Sequential mutations in a 78-residue minibinder modelled against plant glutaredoxin 4

The target was glutaredoxin 4 from flowering plants, possibly a single domain of the full protein. Every statement about binding in this account derives from a computed score of the modelled interface, and the structures are models too; nothing was measured.

Target sequence: MLGHSANEPDTHDDFKPTNKLENSGLTLKDLVEQDVKDNRVMLYMKGVPDLPQCGFSSLAVRVLKQYNVPLGARNILEDPELKSAVKAFSHWPTFPQIFIKGEFIGGSDIILNMHQTGELKEKLQDISANQEKSE

Starting binder sequence: GLESLFEKLLELYRENGGDMKKVIREGRKLAENEKDEFDAEQFKDFLNSLDPDDDYSEAELLRRMKIFMRVMMYMLNQ

Predicted structure:
């Protein structure tokens, strides 16, 4: 299953030359689009989930981990161009930035509010249920 | 305390016309001079959450300070 045009869901190309294009903001827009498509929960943060570099990012990780869902993540401190591309993609000026099923959800304050109201549980429960059903 | 550091940071913001590079740089000096290690660490953590290249309005900066206090209190109770 590889990138395809009009008949896409299947893959029939073995070649993936994406590394040549990742030095530009346009290339990084494609990377961000692929990240949020490939990861049902995607987090852009300061640091990495095992070592967050600010309390806002640490909160996002701690909250999301309570739901036992696969978590994709990228550290925007390592790549200023990625930082700019994610801001442009989401139209949101601060980090962390959380995407669920390809949709921008918000940052730390929004994810905490959703956690406390039960909305986050509802948004993530089919992801957790998929894990359970595969047993 | 940490509230006093935030008040001083707002004064730096106003004095520097919202120039976040200067605000963050001067804010780090406030943290270096703070005797309470916990307050200094939390204030540095807040400064690290800011982007020096962004234009923050005063309302946005104050909102982030309030959210940071809420996040910090949540994390301390876990």
């Amino acid at each position: 299953m590889l990138g395809h045009s009009a008949n896409e869901p299947d893959t029939h190309d073995d070649f993936k030359p994406t590394n040549k294009l990742e030095n530009s903001g346009l290339t990084l827009k494609d990377l961000v689009e692929q990240d949020v498509k490939d990861n049902r929960v995607m987090l852009y943060m300061k640091g990495v989930p095992d070592l967050p570099q600010c309390g806002f990012s640490s909160l996002a990780v701690r909250v999301l981990k309570q739901y036992n869902v696969p978590l994709g993540a990228r550290n925007i401190l390592e790549d200023p161009e990625l930082k700019s591309a994610v801001k442009a993609f989401s139209h949101w000026p601060t980090f962390p930035q959380i995407f669920i099923k390809g949709e921008f959800i918000g940052g730390s304050d929004i994810i905490l509010n959703m956690h406390q109201t039960g909305e986050l549980k509802e948004k993530l429960q089919d992801i957790s249920a998929n894990q359970e059903k595969s047993e | 305390g940490l509230e006093s550091l935030f008040e001083k940071l707002l004064e730096l913001y106003r004095e520097n016309g919202g120039d976040m590079k200067k605000v963050i740089r001067e804010g780090r000096k406030l943290a270096e001079n703070e005797k309470d290690e916990f307050d200094a660490e939390q204030f540095k953590d807040f400064l690290n959450s800011l982007d020096p290249d962004d234009d923050y309005s005063e309302a946005e900066l104050l909102r982030r300070m309030k959210i940071f206090m809420r996040v910090m209190m949540y994390m301390l109770n876990q």

In the starting model, the binder met the target through its third and fourth helices and the loop between them. On helix 3, the side chain of Asp45 packed on target Cys54 and hydrogen-bonded to the backbone of target Gly55. The backbones of Asn48 and Ser49 hydrogen-bonded to target Lys46, and Ser49 also packed on target Cys54 and Phe56. In the loop, Asp51 formed salt bridges with target Lys83 and Lys87, and Asp54 formed another with Lys87. Helix 4 supplied the longest stretch of contact. Its Arg64, Ile67, Phe68 and Val71 gathered around target Phe56, Arg70 hydrogen-bonded to target Asn113 and Gln116, and Tyr74 and Met75 lay over a patch that included target Ser58, Leu59, Arg62 and Leu112. Mutations were tried one candidate at a time, each on the current lead, which at first was this design.

The first candidate carried four mutations: leucine in place of Asn48, proline in place of Asp54, proline in place of Arg64 and lysine in place of Arg70. It was a far poorer predicted binder, and the starting design remained the lead. The model gave no trustworthy placement for the variant, so its new contacts cannot be described. At stake were the backbone hydrogen bond of Asn48, the Asp54 salt bridge, and the hydrogen bonds of Arg64 to target Thr94 and of Arg70 to target Asn113 and Gln116. Proline within helix 4 probably did harm, since it fits poorly inside a helix, but the four effects cannot be separated.

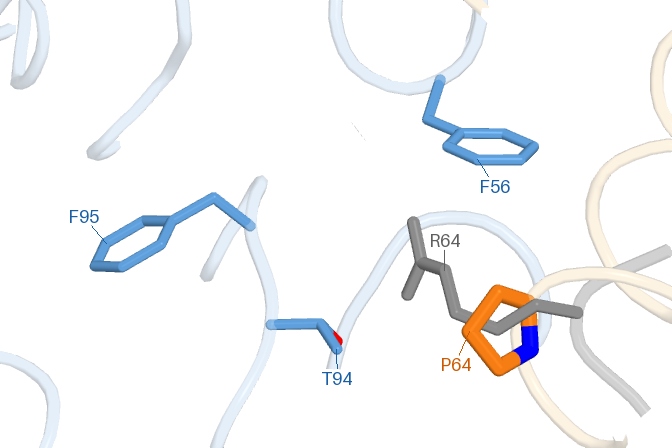
Close-up of proline in place of Arg64, with the old side chain in gray, the new one in orange and target residues Phe56, Thr94 and Phe95 in blue. In every panel, a dashed line is a polar contact in that particular model; the text counts only contacts that most of the models share.

The next candidate combined methionine in place of Leu50, serine in place of Asp54, leucine in place of Tyr56 and isoleucine in place of Gln78. The modelled interface deteriorated greatly, and the lead was unchanged. Leu50, Tyr56 and Gln78 had made only slight contact, with target Lys46, Thr94 and Arg62 respectively, whereas Asp54 held its salt bridge to target Lys87. Serine has no charge with which to keep that bridge, which may have contributed. The variant's pose was too uncertain to show more, and no single mutation can be blamed.

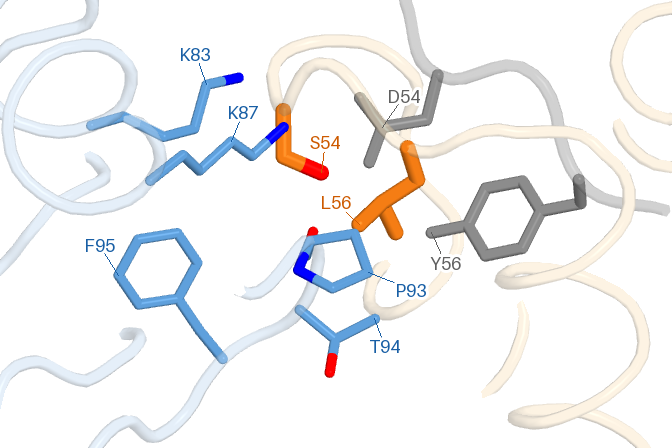
Close-up of serine in place of Asp54 and leucine in place of Tyr56, the variant laid onto the earlier design's pose, with target residues Lys83, Lys87, Pro93, Thr94 and Phe95.

A single mutation followed on helix 4, leucine in place of Met75. It was computed to be unfavorable, and methionine stayed in the lead. Met75 had packed on target Ser58, Leu59 and Arg62; leucine kept the last two but lost Ser58. Both side chains are hydrophobic, so the likelier cause is the shorter reach of leucine.

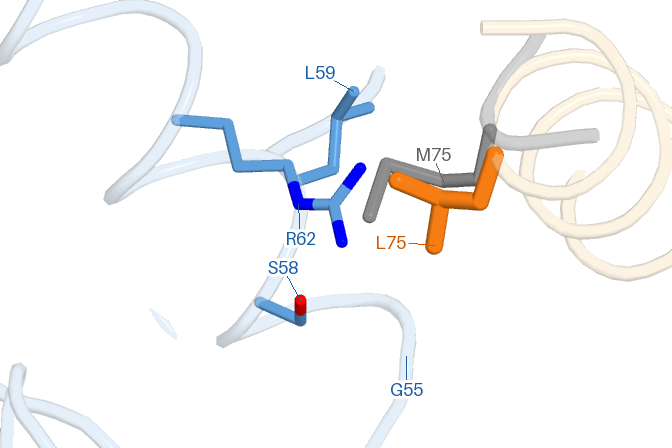
Close-up of leucine in place of Met75, with target residues Gly55, Ser58, Leu59 and Arg62.

Leucine in place of Met75 was then tested again, together with alanine in place of Pro52, tyrosine in place of Phe68 and phenylalanine in place of Tyr74. This candidate was a better predicted binder and became the current lead, carrying all four mutations. Position 52, in the loop, had no steady target contact before or after. Tyr68 still packed on target Phe56. Phe74 kept target Leu59 and Leu112 and added Val63 and His115, while Leu75 now reached Gly55 as well as Ser58, Leu59 and Arg62. The less polar Phe74 may suit this largely hydrophobic patch. Leucine at 75 had been unfavorable alone, so its value seems to depend on its neighbors, and the gain belongs to the set.

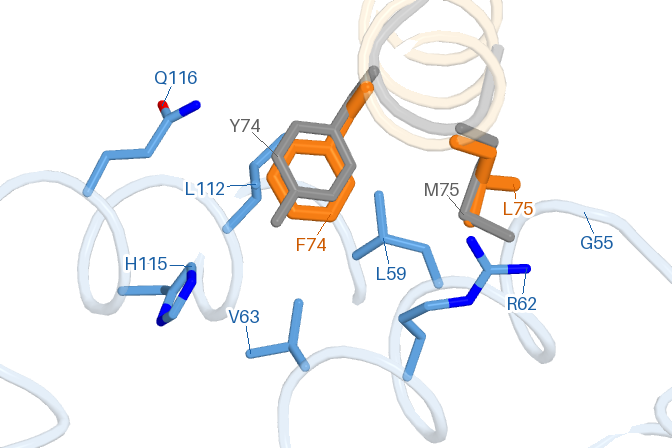
Close-up of phenylalanine in place of Tyr74 and leucine in place of Met75, with target residues Gly55, Leu59, Arg62, Val63, Leu112, His115 and Gln116.

The mutation after that was glutamate in place of Ile67, in the middle of helix 4. The candidate was less likely to bind, by the model, and isoleucine was retained. Ile67 had packed on target Phe56 and Asp109, and glutamate still touched both. However, it set a negative charge close to that of Asp109, and repulsion there is the probable cost. A new salt bridge between binder Arg70 and Asp109 did not make up for it.

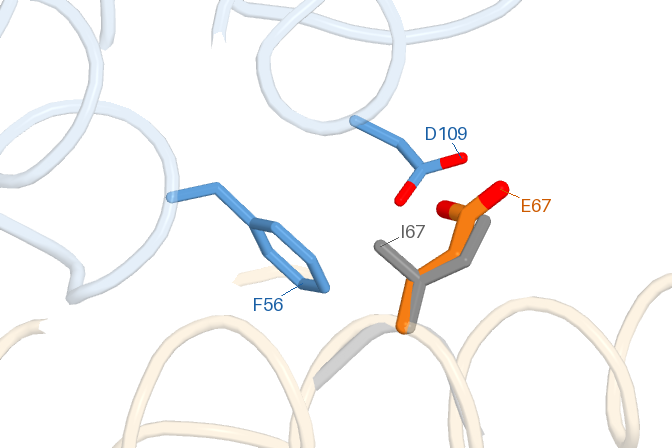
Close-up of glutamate in place of Ile67, with target residues Phe56 and Asp109.

Tyrosine in place of Asp54 came next, in the loop between helices 3 and 4. The result was a poorer predicted binder, so aspartate stayed. The mutation exchanged the salt bridge with target Lys87 for aromatic packing on target Pro93. In this version of the binder, the lost charge pairing appears to have outweighed the new contact.

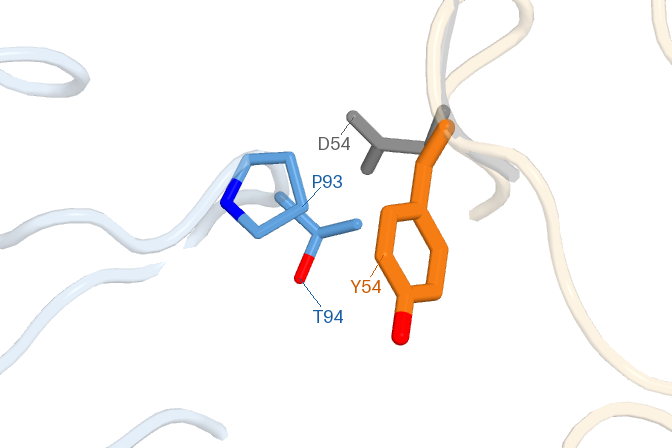
Close-up of tyrosine in place of Asp54, the old binder laid onto the new pose, with target residues Pro93 and Thr94.

Attention moved to the start of helix 4, with tyrosine in place of Arg64. The modelled interface deteriorated sharply, and arginine was kept. In the lead, Arg64 packed on target Phe56 and Thr94 and hydrogen-bonded to both Thr94 and the backbone of target Phe95. No reliable pose emerged for the variant. Tyrosine is aromatic but lacks arginine's positive charge and several hydrogen-bonding groups, a plausible reason for the loss.

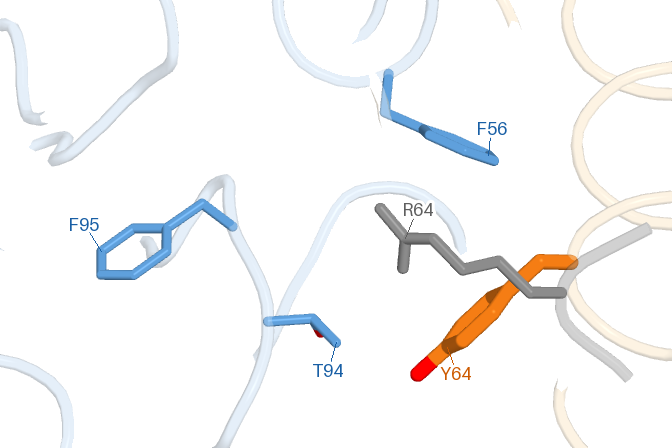
Close-up of tyrosine in place of Arg64, with target residues Phe56, Thr94 and Phe95.

Glutamine in place of Leu75 was the following candidate. It was computed to be strongly unfavorable, and Leu75 remained. Leucine had packed on target Gly55, Ser58, Leu59 and Arg62; glutamine stayed near all four but made only slight contact, and neighboring Phe74 lost target Val63. A polar side chain is probably a poor substitute for a greasy one at this position.

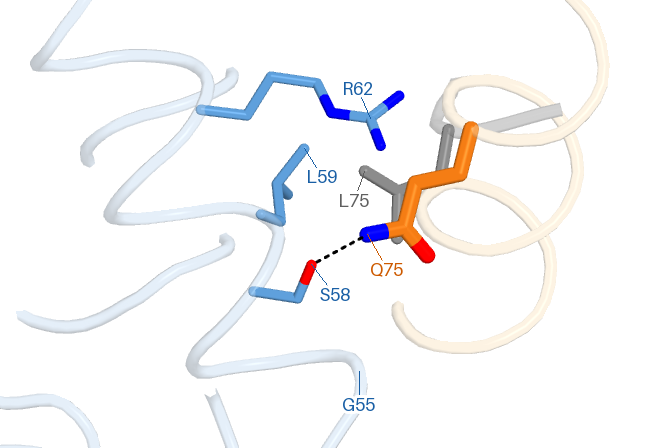
Close-up of glutamine in place of Leu75, with target residues Gly55, Ser58, Leu59 and Arg62.

Four mutations were then combined: arginine in place of Asp54, aspartate in place of Arg70, alanine in place of Val71 and aspartate in place of Phe74. The candidate was much less likely to bind, by the model, and none of the four was adopted. Asp54 had paired with target Lys87, Arg70 had hydrogen-bonded to target Asn113, Val71 had packed on target Phe56 and Leu59, and Phe74 had covered target Leu59, Val63, Leu112 and His115. Arginine at 54 would face a like charge on Lys87, and this may be part of the problem. With no dependable pose, the shares of the four remain unknown.

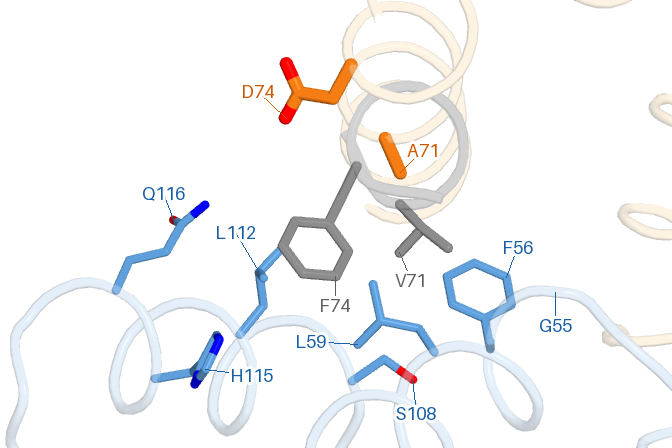
Close-up of aspartate in place of Phe74 and alanine in place of Val71, the variant laid onto the earlier design's pose, with target residues Gly55, Phe56, Leu59, Ser108, Leu112, His115 and Gln116.

On helix 3, glycine in place of Ser49 was examined alone. The modelled interface improved by a large margin, and the mutation was carried into a new lead. Ser49 had packed on target Cys54 and Phe56. Glycine gave up that packing but kept the hydrogen bond from its backbone to target Lys46. Elsewhere, binder Phe46 now packed on Phe56 and Phe74 gained target Arg62, though Leu75 lost Leu59. Removing the small polar side chain may have made room for the larger aromatic contact of Phe46.

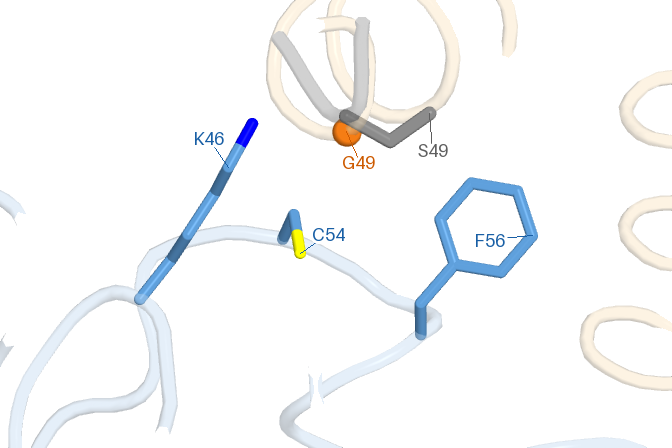
Close-up of glycine in place of Ser49, with target residues Lys46, Cys54 and Phe56.

Position 64 was revisited with histidine in place of Arg64. This was a far poorer predicted binder, and arginine stayed in the lead. Histidine still packed on target Thr94 but lost target Phe56 and the hydrogen bonds to Thr94 and the Phe95 backbone. Its shorter side chain probably could not cover what arginine had covered.

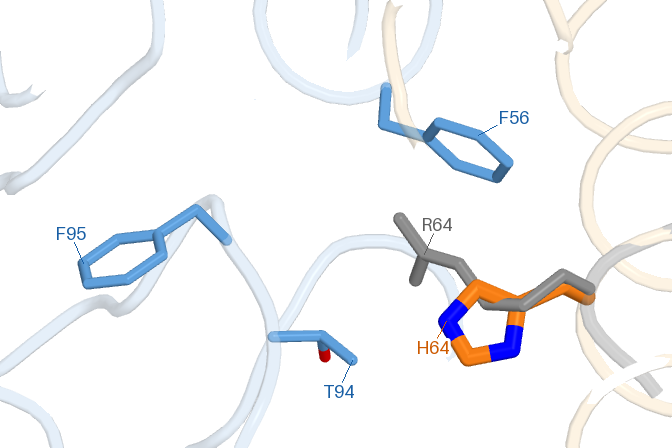
Close-up of histidine in place of Arg64, with target residues Phe56, Thr94 and Phe95.

In the loop just after helix 3, tyrosine in place of Leu50 was tried. By the model, binding became much less likely, and leucine was retained. In the lead, the backbone of Leu50 hydrogen-bonded to target Lys46; with tyrosine, only slight contact with Lys46 was left. Binder Tyr56 gained packing on target Thr94, but Phe74 lost Arg62, Val63 and His115. The bulkier side chain may have shifted the loop, with effects reaching helix 4.

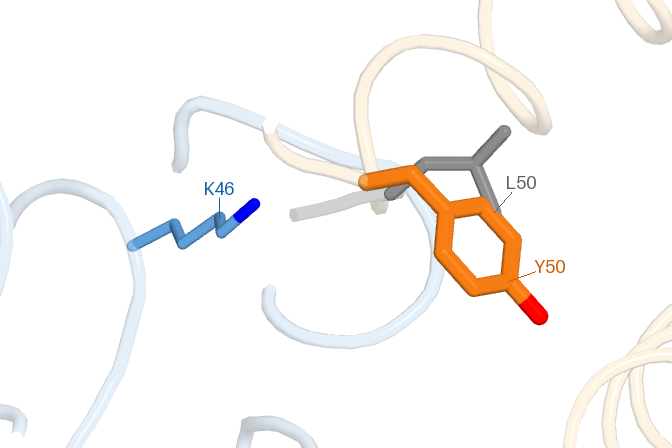
Close-up of tyrosine in place of Leu50, with target residue Lys46.

Isoleucine in place of Arg63, on helix 4, was the next mutation. The prediction was essentially unchanged, and Arg63 was kept. Neither side chain made a steady contact with the target, which fits the neutral result.

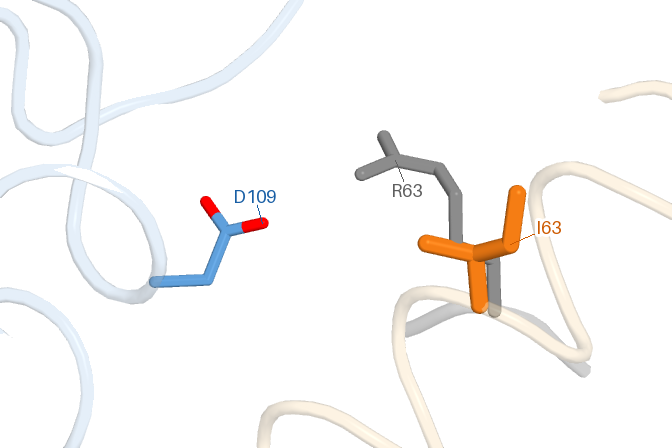
Close-up of isoleucine in place of Arg63, with target residue Asp109.

Another group of four placed methionine in place of Phe46, lysine in place of Tyr68, arginine in place of Phe74 and isoleucine in place of Leu75. The modelled interface was severely weakened, and the lead stood. Phe46 and Tyr68 had both packed on target Phe56, Phe74 had packed on Leu59, Arg62, Val63, Leu112 and His115, and Leu75 on Gly55, Ser58 and Arg62. Arginine at 74 would bring a positive charge near that of target Arg62, a likely penalty. The variant's pose was not dependable, and the group cannot be divided into separate effects.

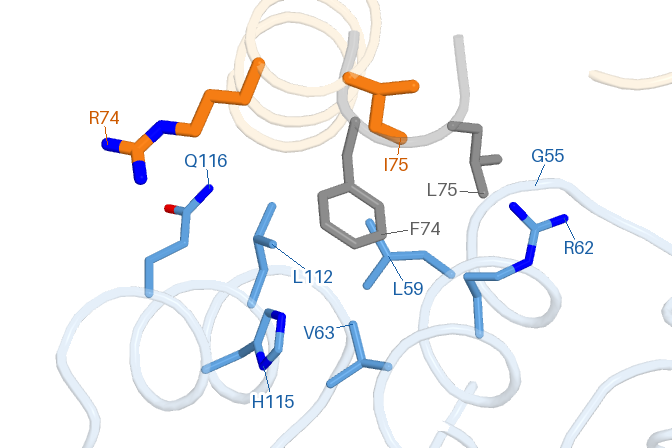
Close-up of arginine in place of Phe74 and isoleucine in place of Leu75, the variant laid onto the earlier design's pose, with target residues Gly55, Leu59, Arg62, Val63, Leu112, His115 and Gln116.

Tyrosine in place of Asp54 was then repeated, this time on the lead containing Gly49. Here it was computed to be favorable, and Tyr54 entered the current lead. The direct exchange was the same as before: the salt bridge with target Lys87 gave way to packing on target Pro93. Only Gly49 distinguished this background from the earlier one, so the benefit appears to depend on it, but the contacts do not show how.

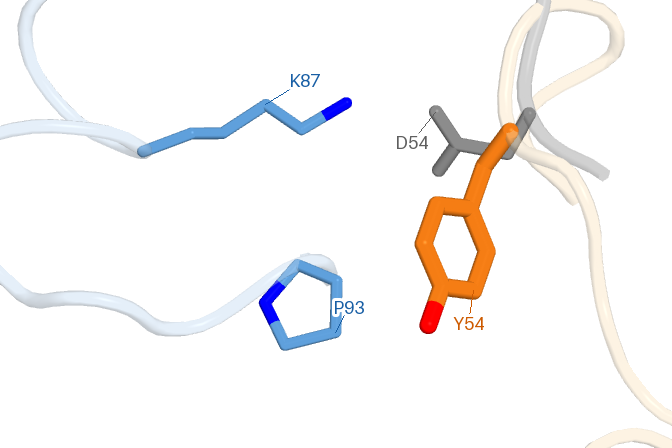
Close-up of tyrosine in place of Asp54, with target residues Lys87 and Pro93.

The last candidate had lysine in place of Arg70, on helix 4. It was a poorer predicted binder, and arginine was kept. Arg70 had packed on target Leu112 and hydrogen-bonded to Asn113 and Gln116. Lysine lost both hydrogen bonds and only brushed Leu112. Both residues are positively charged, so charge alone was evidently not enough; arginine's larger hydrogen-bonding group is the likelier difference.

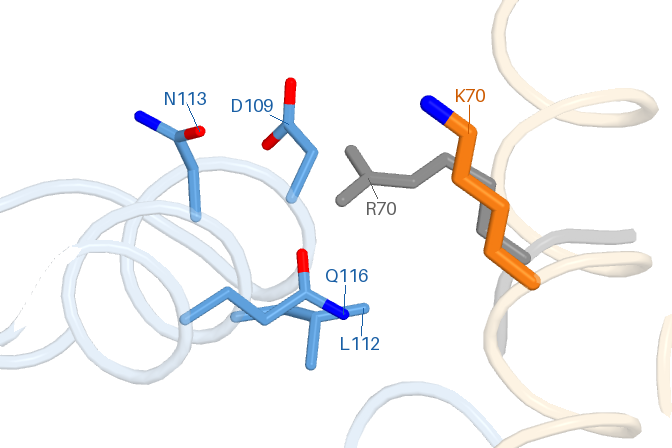
Close-up of lysine in place of Arg70, with target residues Asp109, Leu112, Asn113 and Gln116.

The best design overall was therefore the lead with Gly49, Ala52, Tyr54, Tyr68, Phe74 and Leu75. It was a far better predicted binder than the starting design, with a confidently modelled interface.

Final binder sequence: GLESLFEKLLELYRENGGDMKKVIREGRKLAENEKDEFDAEQFKDFLNGLDADYDYSEAELLRRMKIYMRVMMFLLNQ

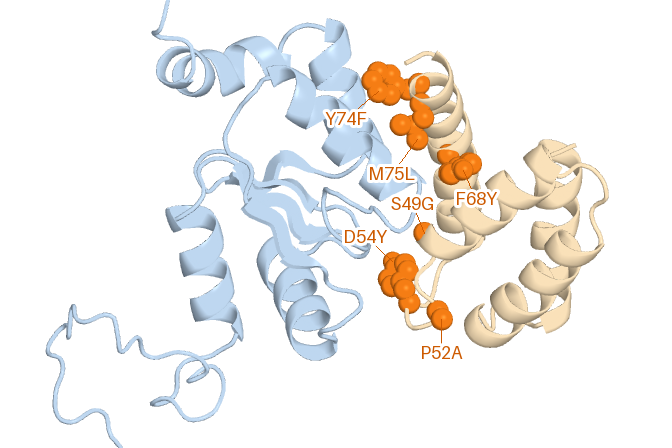
The whole final complex, with the target in pale blue, the binder in pale orange and the side chains that differ from the start as orange spheres.

Taken together, the predictions favor a binder that surrounds target Phe56 with hydrophobic and aromatic side chains and frames it with well-placed polar contacts. Arginine is favored at 64, where tyrosine and histidine each failed alone, and at 70, where even lysine was poorer. Position 67 favors a hydrophobic residue over an acid, given the nearby target Asp109. Position 75 also favors a hydrophobic residue over glutamine, although the choice between methionine and leucine depended on the surrounding sequence. Phenylalanine at 74 and tyrosine at 68 belong to the favored design, but were never tested alone.

On helix 3, glycine at 49 has the clearest support, and it came with packing of Phe46 on target Phe56. Leucine is favored over tyrosine at 50, beside target Lys46. Position 54 can offer an acid to target Lys87 or an aromatic ring to target Pro93, with tyrosine preferred only once Gly49 was present. Asp45 and Asp51 kept their polar contacts throughout the successive leads but were never varied, so their importance is presumed. Position 63, away from the interface, tolerated change. The predictions advise against acids near Asp109, polar replacements at 75 and the loss of either key arginine; proline within helix 4 is also suspect, though it was tried only in a group.